User: The target is a YcbK family protein from Negativicutes.

Target sequence: MLSKYFYESELECKGYQRGNGCCNGLPADGMNVELMQKLDALREAVQRPVYVTSGYRCPIHNSKVSYATLSFHTKGMAADIYCDGMTVDELADKAVNIGFRGVERNYDMDYVHVDVRPEQYYFVHLNGADYECDGRGNII

Starting binder: SIVEEGKRKLKIFEKLFEEFKEEYKIRDFSERDKRLYKKALERMAEALKELIEYIEKGDDESIKKIMKKIRRTIEDFRKVLYQ

In silico complex, binder last:
């Protein structure tokens, strides 16, 4: 297992898992340690499965998914997650309390992006646009 | 031109839809993923309708804003398809 609650397969690049030959599945240095520690802490806090829709994205796979070439997903420092029975706001509030420094409330696609970027940045994704927000999701 | 860029965005979306049809034949999409795919399609339809209205009015500022929304909607669709 990659951590207490997460298998490698849950964080591996989807392009790799689909046999696209784009990478070796995970970053050469592995997933970021702080990310995995905080994902485990979040899993403890919510007391239910935390599903990872996207973990590591190699640069090739990331180019299919995102217009952003310098995504924290390409550094093994980010995960897109959801929990059954929790709203985006409920899960994001927990993630903020755990200490994730990057938190996106994606209302359009019904998930939370978490990352361990150096400096705190919270935002919402709503109706095709990003808006900076506070730690409770209030747009500023 | 903004009109030509809009046509390119539509072509990108059409190619992604064709790619989804091929993936749907061989990949097990969850009910959650199907719901999100439908949501992204509905949002794209709304954005295209708005784009047409703004073009008819010659409202260049609204055209610019809706083009950003269309770009992000394409990205959301990619996230459902490729993750």
């Amino acid at each position: 297992m990659l951590s207490k609650y997460f298998y490698e397969s849950e964080l591996e690049c989807k392009g790799y898992q689909r046999g696209n030959g784009c990478c070796n599945g995970l970053p050469a240095d592995g997933m970021n340690v702080e990310l995995m520690q905080k994902l485990d802490a979040l899993r403890e806090a919510v007391q239910r499965p935390v599903y990872v829709t996207s973990g590591y994205r190699c640069p090739i796979h990331n180019s299919k998914v995102s217009y952003a070439t310098l995504s924290f997903h390409t550094k093994g420092m980010a995960a897109d997650i959801y929990c059954d029975g929790m709203t985006v706001d409920e899960l994001a509030d927990k993630a903020v309390n755990i200490g994730f420094r990057g938190v996106e409330r994606n209302y359009d696609m019904d998930y939370v992006h978490v990352d361990v970027r150096p400096e705190q940045y919270y935002f919402v994704h709503l109706n095709g646009a990003d808006y900076e927000c506070d730690g409770r999701g209030n747009i500023i | 031109s903004i009109v030509e860029e809009g046509k390119r965005k539509l072509k990108i979306f059409e190619k992604l839809f064709e790619e989804f049809k091929e993936e749907y034949k061989i990949r097990d999409f969850s009910e959650r993923d199907k719901r999100l795919y439908k949501k992204a399609l509905e949002r794209m339809a709304e954005a295209l309708k708005e784009l047409i209205e703004y073009i008819e009015k010659g409202d260049d500022e609204s055209i610019k804003k809706i083009m950003k929304k269309i770009r992000r909607t394409i990205e959301d669709f990619r996230k459902v398809l490729y993750q």

All structures and binding effects here are predictions from computer-modelled interfaces, not measurements.

What does changing the binder's lysine 68 to arginine do?

Advisor: The mutant ranks about level with the starting design, which stays the baseline. Lys68, in the third helix, has no steady target contact, and arginine keeps its charge while only grazing the target's Gly128.

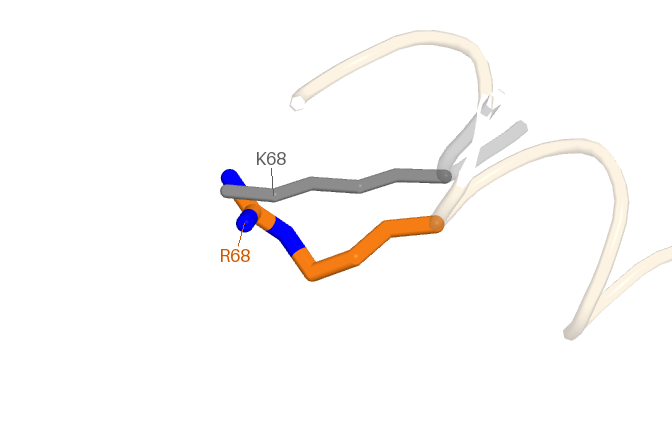
Lysine 68 to arginine, with the old side chain gray and the new one orange; target residues, blue in close-ups, are too distant to appear. Here and below, any dashes link polar atoms that lie close in one sampled model; the text counts only contacts that most of the models share.

User: What about leucine 36 to glutamate, lysine 39 to alanine and arginine 43 to glutamine?

Advisor: Together they are predicted to diminish binding sharply. These second-helix residues face a target loop: Leu36 rests on Met109, Lys39 hydrogen-bonds to the backbone of Tyr107 and Asp108, and Arg43 forms a salt bridge with Asp108. The mutant has no reliable pose. Losing positive charge and adding negative charge beside an acidic loop probably hurts.

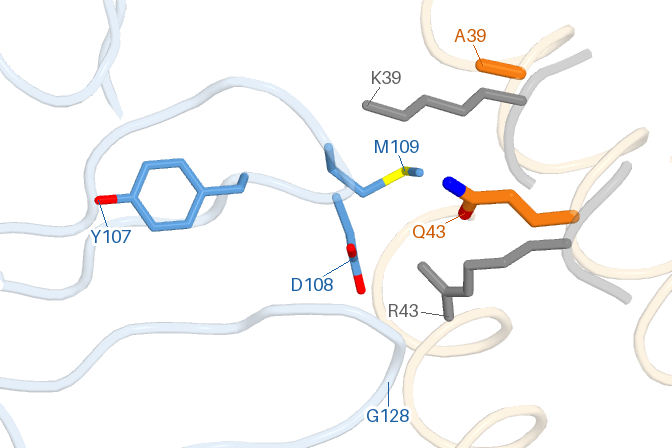
Lysine 39 to alanine and arginine 43 to glutamine, overlaid on the earlier pose near target Tyr107, Asp108 and Met109.

User: And arginine 71 to phenylalanine, aspartate 76 to tyrosine and glutamine 83 to tryptophan?

Advisor: That ranks far worse, with no dependable placement on the target. In the baseline, Arg71 lies against the target's Tyr67, Asp76 hydrogen-bonds to its His125, and the terminal Gln83 uses its backbone to bond with target Ser54. Bulky rings may not fit these polar positions, though no single replacement can be blamed.

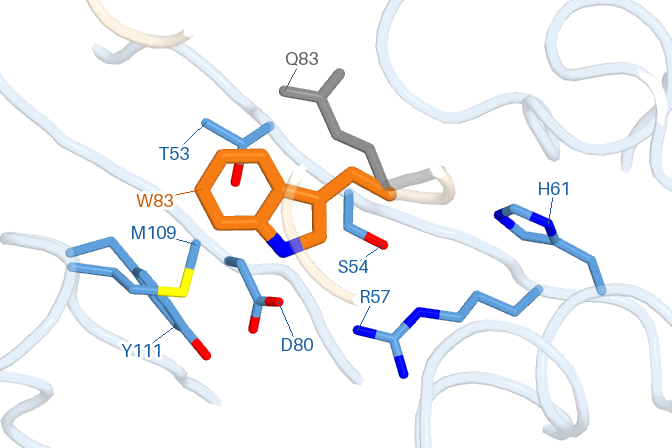
Glutamine 83 to tryptophan, near target Ser54, Arg57 and His61.

User: How about arginine 32 to leucine, leucine 81 to tyrosine and glutamine 83 to arginine?

Advisor: This mutant ranks worse. Arg32, in the second helix, packs against the target's Tyr82 and hydrogen-bonds to the backbone of its Met109 and Asp110; leucine keeps none of this. Position 81 only brushes target Arg18 either way. Arg83 loses the Ser54 bond and brings positive charge near target Lys14, probably a poor match.

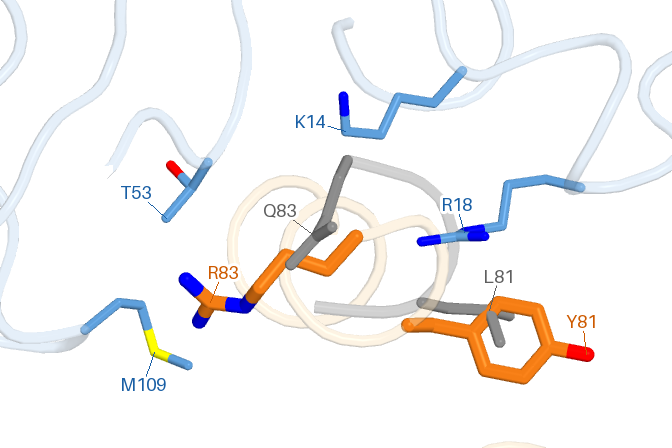
Glutamine 83 to arginine and leucine 81 to tyrosine, with target Lys14 and Arg18.

User: What happens with lysine 25 to glutamate, arginine 71 to lysine and glutamine 83 to aspartate?

Advisor: The combination is predicted to boost binding and becomes the baseline. Asp83 makes a salt bridge with the target's Arg57 and hydrogen-bonds to Ser54 and His61, while its backbone bonds to Lys14 and Arg18. An acid in this basic patch is the likeliest explanation, since position 25 makes no steady contact and Lys71 still leans on target Tyr67. Elsewhere, the binder's Lys39 loses its hydrogen bonds.

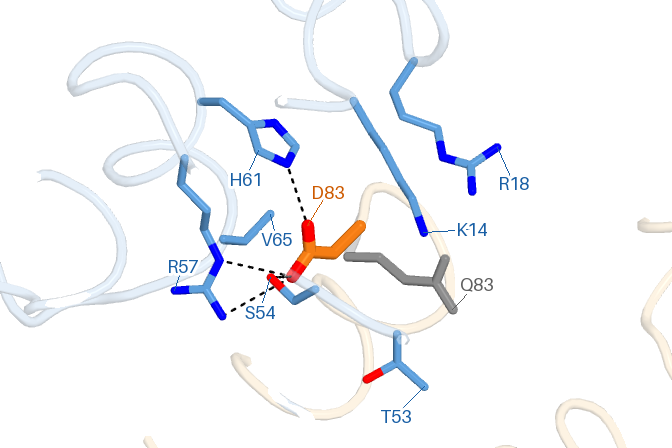
Glutamine 83 to aspartate, among target Ser54, Arg57 and His61.

User: And lysine 69 to serine, arginine 72 to asparagine and tyrosine 82 to glutamine?

Advisor: The ranking hardly moves, so the baseline stays. Ser69 loosens the packing on the target's Asn127 and Gly128. Asn72 gives up salt bridges to target Glu104 and Asp130, but still touches His125 and bonds to the Gly128 backbone. Gln82 settles against target Val65, which tyrosine only grazed. Gains may offset losses.

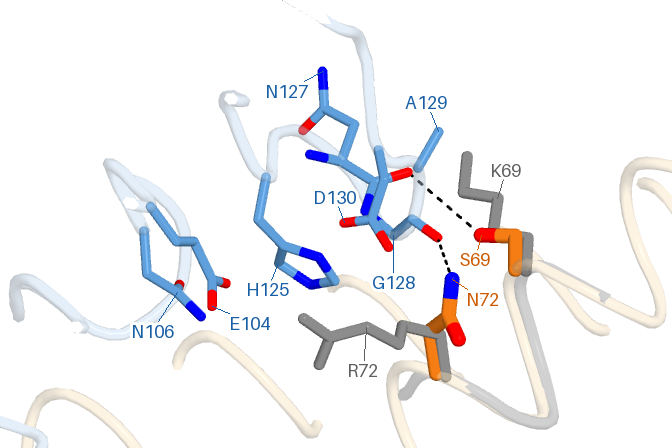
Arginine 72 to asparagine and lysine 69 to serine, near target His125, Gly128 and Asp130.

User: What about arginine 43 to threonine alone?

Advisor: Predicted binding falls steeply. Arg43 both packs against the target's Asp108 and pairs with its charge, and without it no convincing pose emerges. Threonine is short and neutral, so reach and positive charge probably matter here.

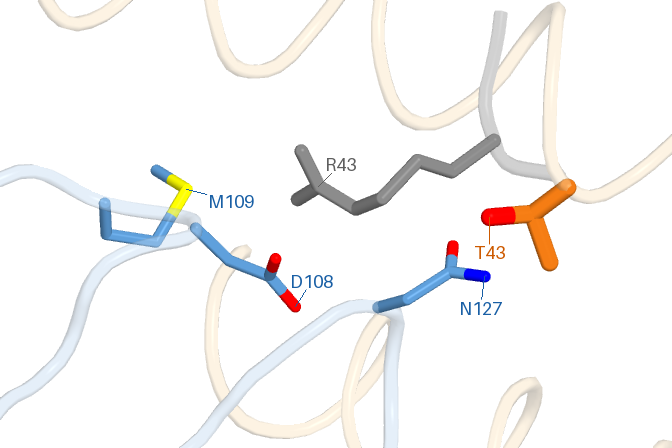
Arginine 43 to threonine, overlaid on the earlier pose by target Asp108.

User: How do glutamate 75 to aspartate, leucine 81 to isoleucine and aspartate 83 to asparagine fare?

Advisor: They rank much worse. Asp75 retains its contacts with the target's Ser66 and Tyr67, and Ile81 still skims Arg18. Asn83 keeps the Ser54 hydrogen bond but loses target Arg57, His61 and Lys14. Since asparagine resembles aspartate in size, the missing charge is the main suspect.

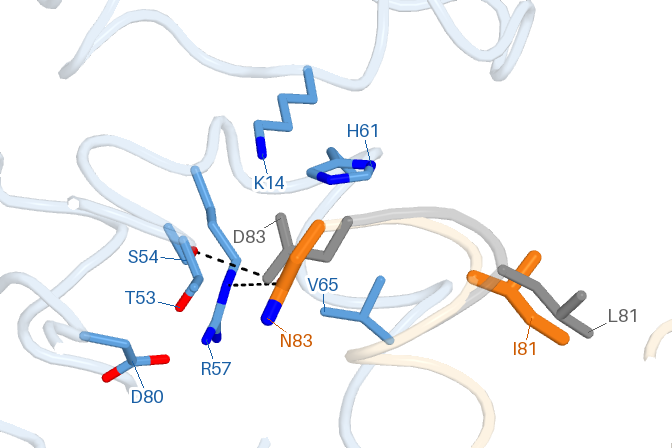
Aspartate 83 to asparagine and leucine 81 to isoleucine, with target Ser54, Arg57 and His61.

User: And glutamate 75 to arginine, lysine 79 to glutamate and valine 80 to arginine?

Advisor: A large drop in binding is predicted, and the pose becomes uncertain. Along the third helix, Glu75 had hydrogen-bonded to the target's Tyr67 backbone, Lys79 had bonded to its Tyr111, and Val80 had lightly touched its Met109. Reversed charges could disrupt those bonds, or Arg80 could crowd the interface.

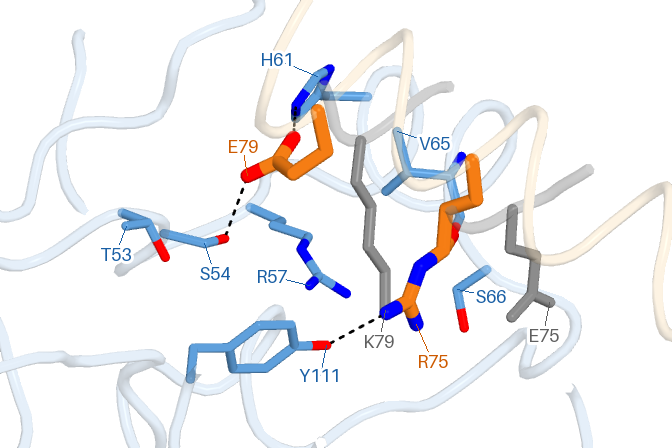
Lysine 79 to glutamate and glutamate 75 to arginine, near target Arg57, Ser66 and Tyr111.

User: What of lysine 69 to valine with arginine 78 to lysine?

Advisor: The pair ranks far worse and yields no trustworthy pose. Lys69 had rested on the target's Asn127 and Gly128, and Arg78 on its Val65. Serine was tolerated at 69 in an earlier combination, so shortening alone seems insufficient. Valine's poor fit in helices or the loss of arginine's broad tip might be responsible.

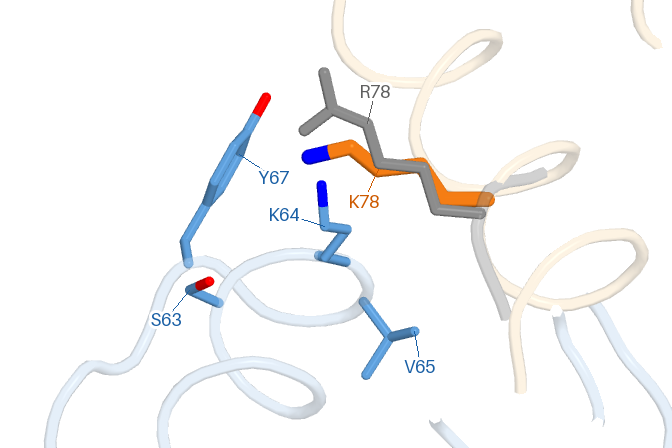
Arginine 78 to lysine, beside target Lys64, Val65 and Tyr67.

User: What does arginine 35 to histidine do?

Advisor: It leaves predicted binding essentially unchanged, and is not kept. The second-helix salt bridge to the target's Asp110 fades to a faint touch. The binder's Lys39 regains its bonds to the target's Tyr107 and Asp108 backbone, perhaps compensating.

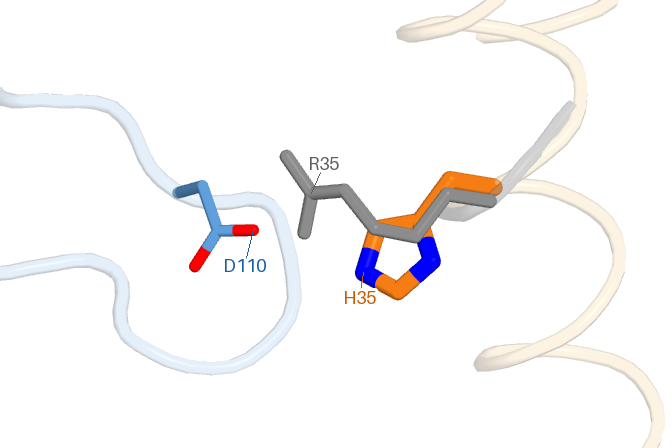
Arginine 35 to histidine, beside target Asp110.

User: And lysine 39 to glycine with lysine 68 to arginine?

Advisor: This mutant ranks better and is the new baseline. Neither position contacts the target steadily, before or after, but the binder's Arg32 gains a salt bridge to target Asp110. Arg68 alone made little difference on the starting design, which hints at an indirect effect of Gly39 without proving it.

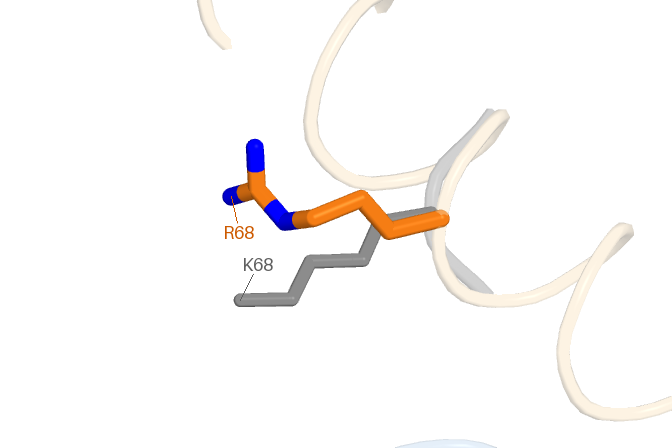
Lysine 68 to arginine, with no target residue near enough to draw.

User: What about lysine 9 to glutamate?

Advisor: It is predicted to boost binding, so it joins the baseline. This first-helix position has no steady target contact with either side chain, and the contacts do not explain the gain.

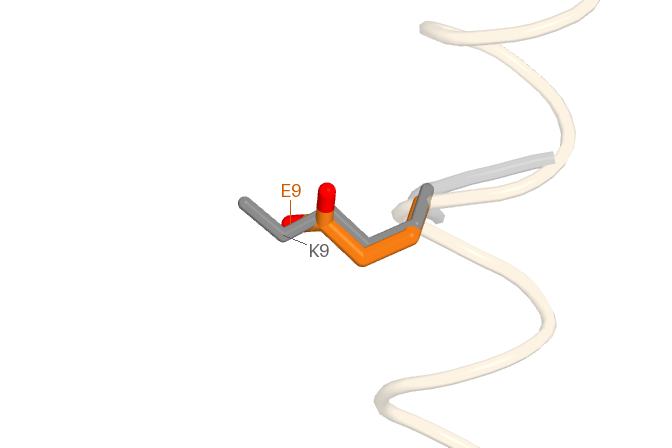
Lysine 9 to glutamate, with no target residue close enough to show.

User: And arginine 35 to leucine?

Advisor: Leucine ranks far worse. The salt bridge to the target's Asp110 disappears with nothing in its place. Histidine also gave up that bridge, on an earlier baseline, without a clear penalty, so the site may need polarity more than a full charge.

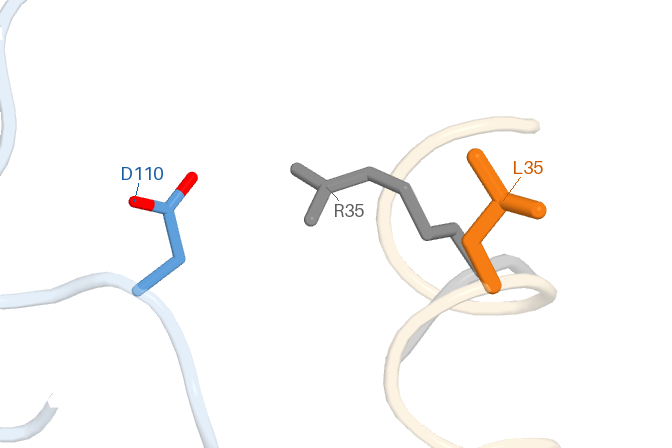
Arginine 35 to leucine, beside target Asp110.

User: What comes of isoleucine 52 to glutamate, lysine 71 to arginine and aspartate 83 to glutamate?

Advisor: The mutant ranks better, and all three carry forward. Glu83 preserves the bonds to the target's Ser54, His61 and Arg57, and adds packing against Lys14 and His61, so a longer acid may fill this patch better. The binder's Tyr82 also comes to rest on target Val65. Position 52 makes no steady contact, and the restored Arg71 still lies on target Tyr67.

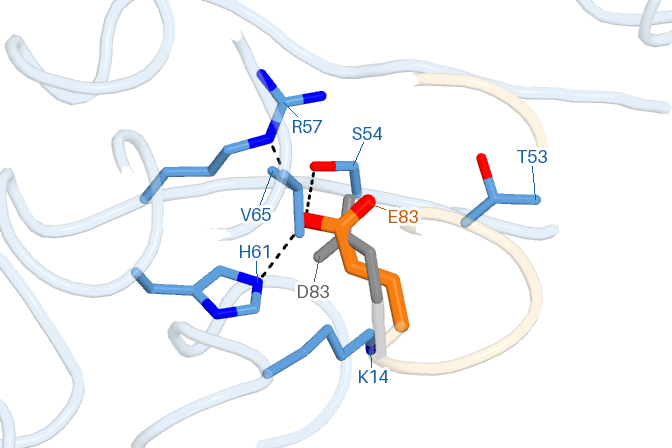
Aspartate 83 to glutamate, among target Lys14, Ser54, Arg57 and His61.

User: How about arginine 32 to serine with glutamate 83 to glutamine?

Advisor: These are predicted to diminish binding greatly. Ser32 loses the hold on the target's Tyr82, Met109 and Asp110. Gln83 merely brushes the basic patch, without the Arg57 salt bridge or the hydrogen bonds. Either loss could account for the drop.

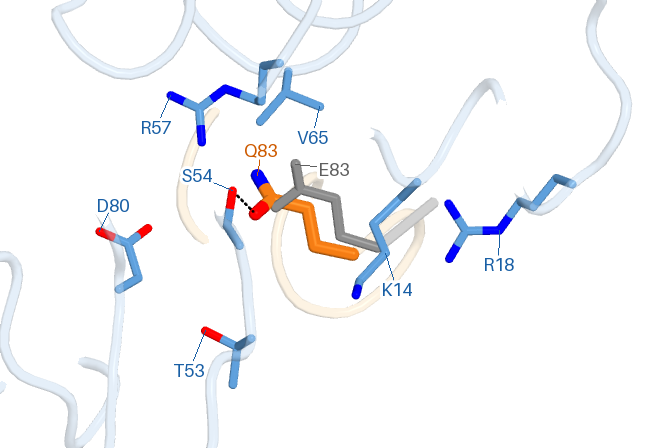
Glutamate 83 to glutamine, near target Lys14, Ser54 and Arg57.

User: And leucine 36 to phenylalanine?

Advisor: It ranks worse. Phenylalanine keeps leucine's contact with the target's Met109 and extends to Asp110, but the binder's Arg32 loses its bond to the Met109 backbone and its Asp110 salt bridge. The larger ring seems to displace a useful neighbor.

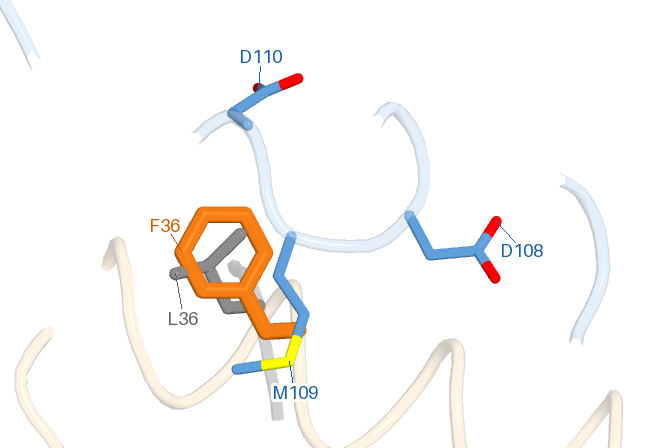
Leucine 36 to phenylalanine, by target Met109 and Asp110.

User: Which design is best overall?

Advisor: The baseline carrying Glu9, Glu25, Gly39, Glu52, Arg68 and Glu83 ranks far better than the start, with a confidently predicted interface.

Its sequence: SIVEEGKRELKIFEKLFEEFKEEYEIRDFSERDKRLYKGALERMAEALKELEEYIEKGDDESIKKIMRKIRRTIEDFRKVLYE

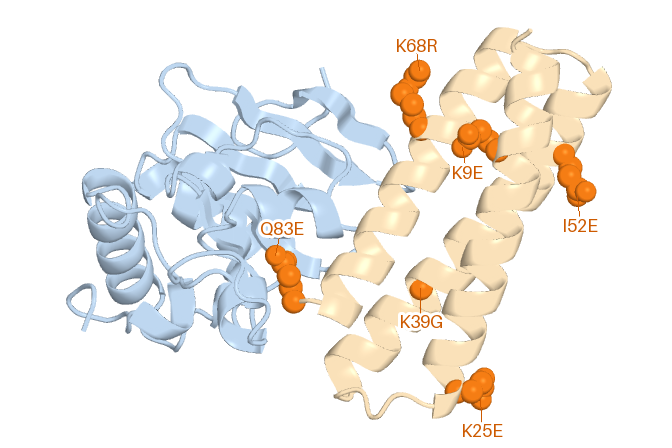
The final complex, with the target pale blue, the binder pale orange and side chains differing from the start as orange spheres.

User: What does this target want from a binder?

Advisor: The predictions favor positive or polar side chains on the second helix, facing the target's acidic loop: Arg43 for Asp108, Arg32 for Asp110 and the nearby backbone, and arginine or histidine at 35. Between them, leucine at 36 suits target Met109.

At the binder's tip, they favor an acid at 83, with glutamate in the best design, for target Ser54, Arg57 and His61. On the third helix, they support keeping Glu75 against target Ser66 and Tyr67, Arg78 on Val65 and Lys79 at Tyr111. Evidence for these positions and for 32 comes only from combined replacements.

They disfavor threonine at 43, leucine at 35 and phenylalanine at 36. Less directly, they argue against shortening Arg32, reversing charges at 75 and 79, or placing a neutral or positive residue at 83.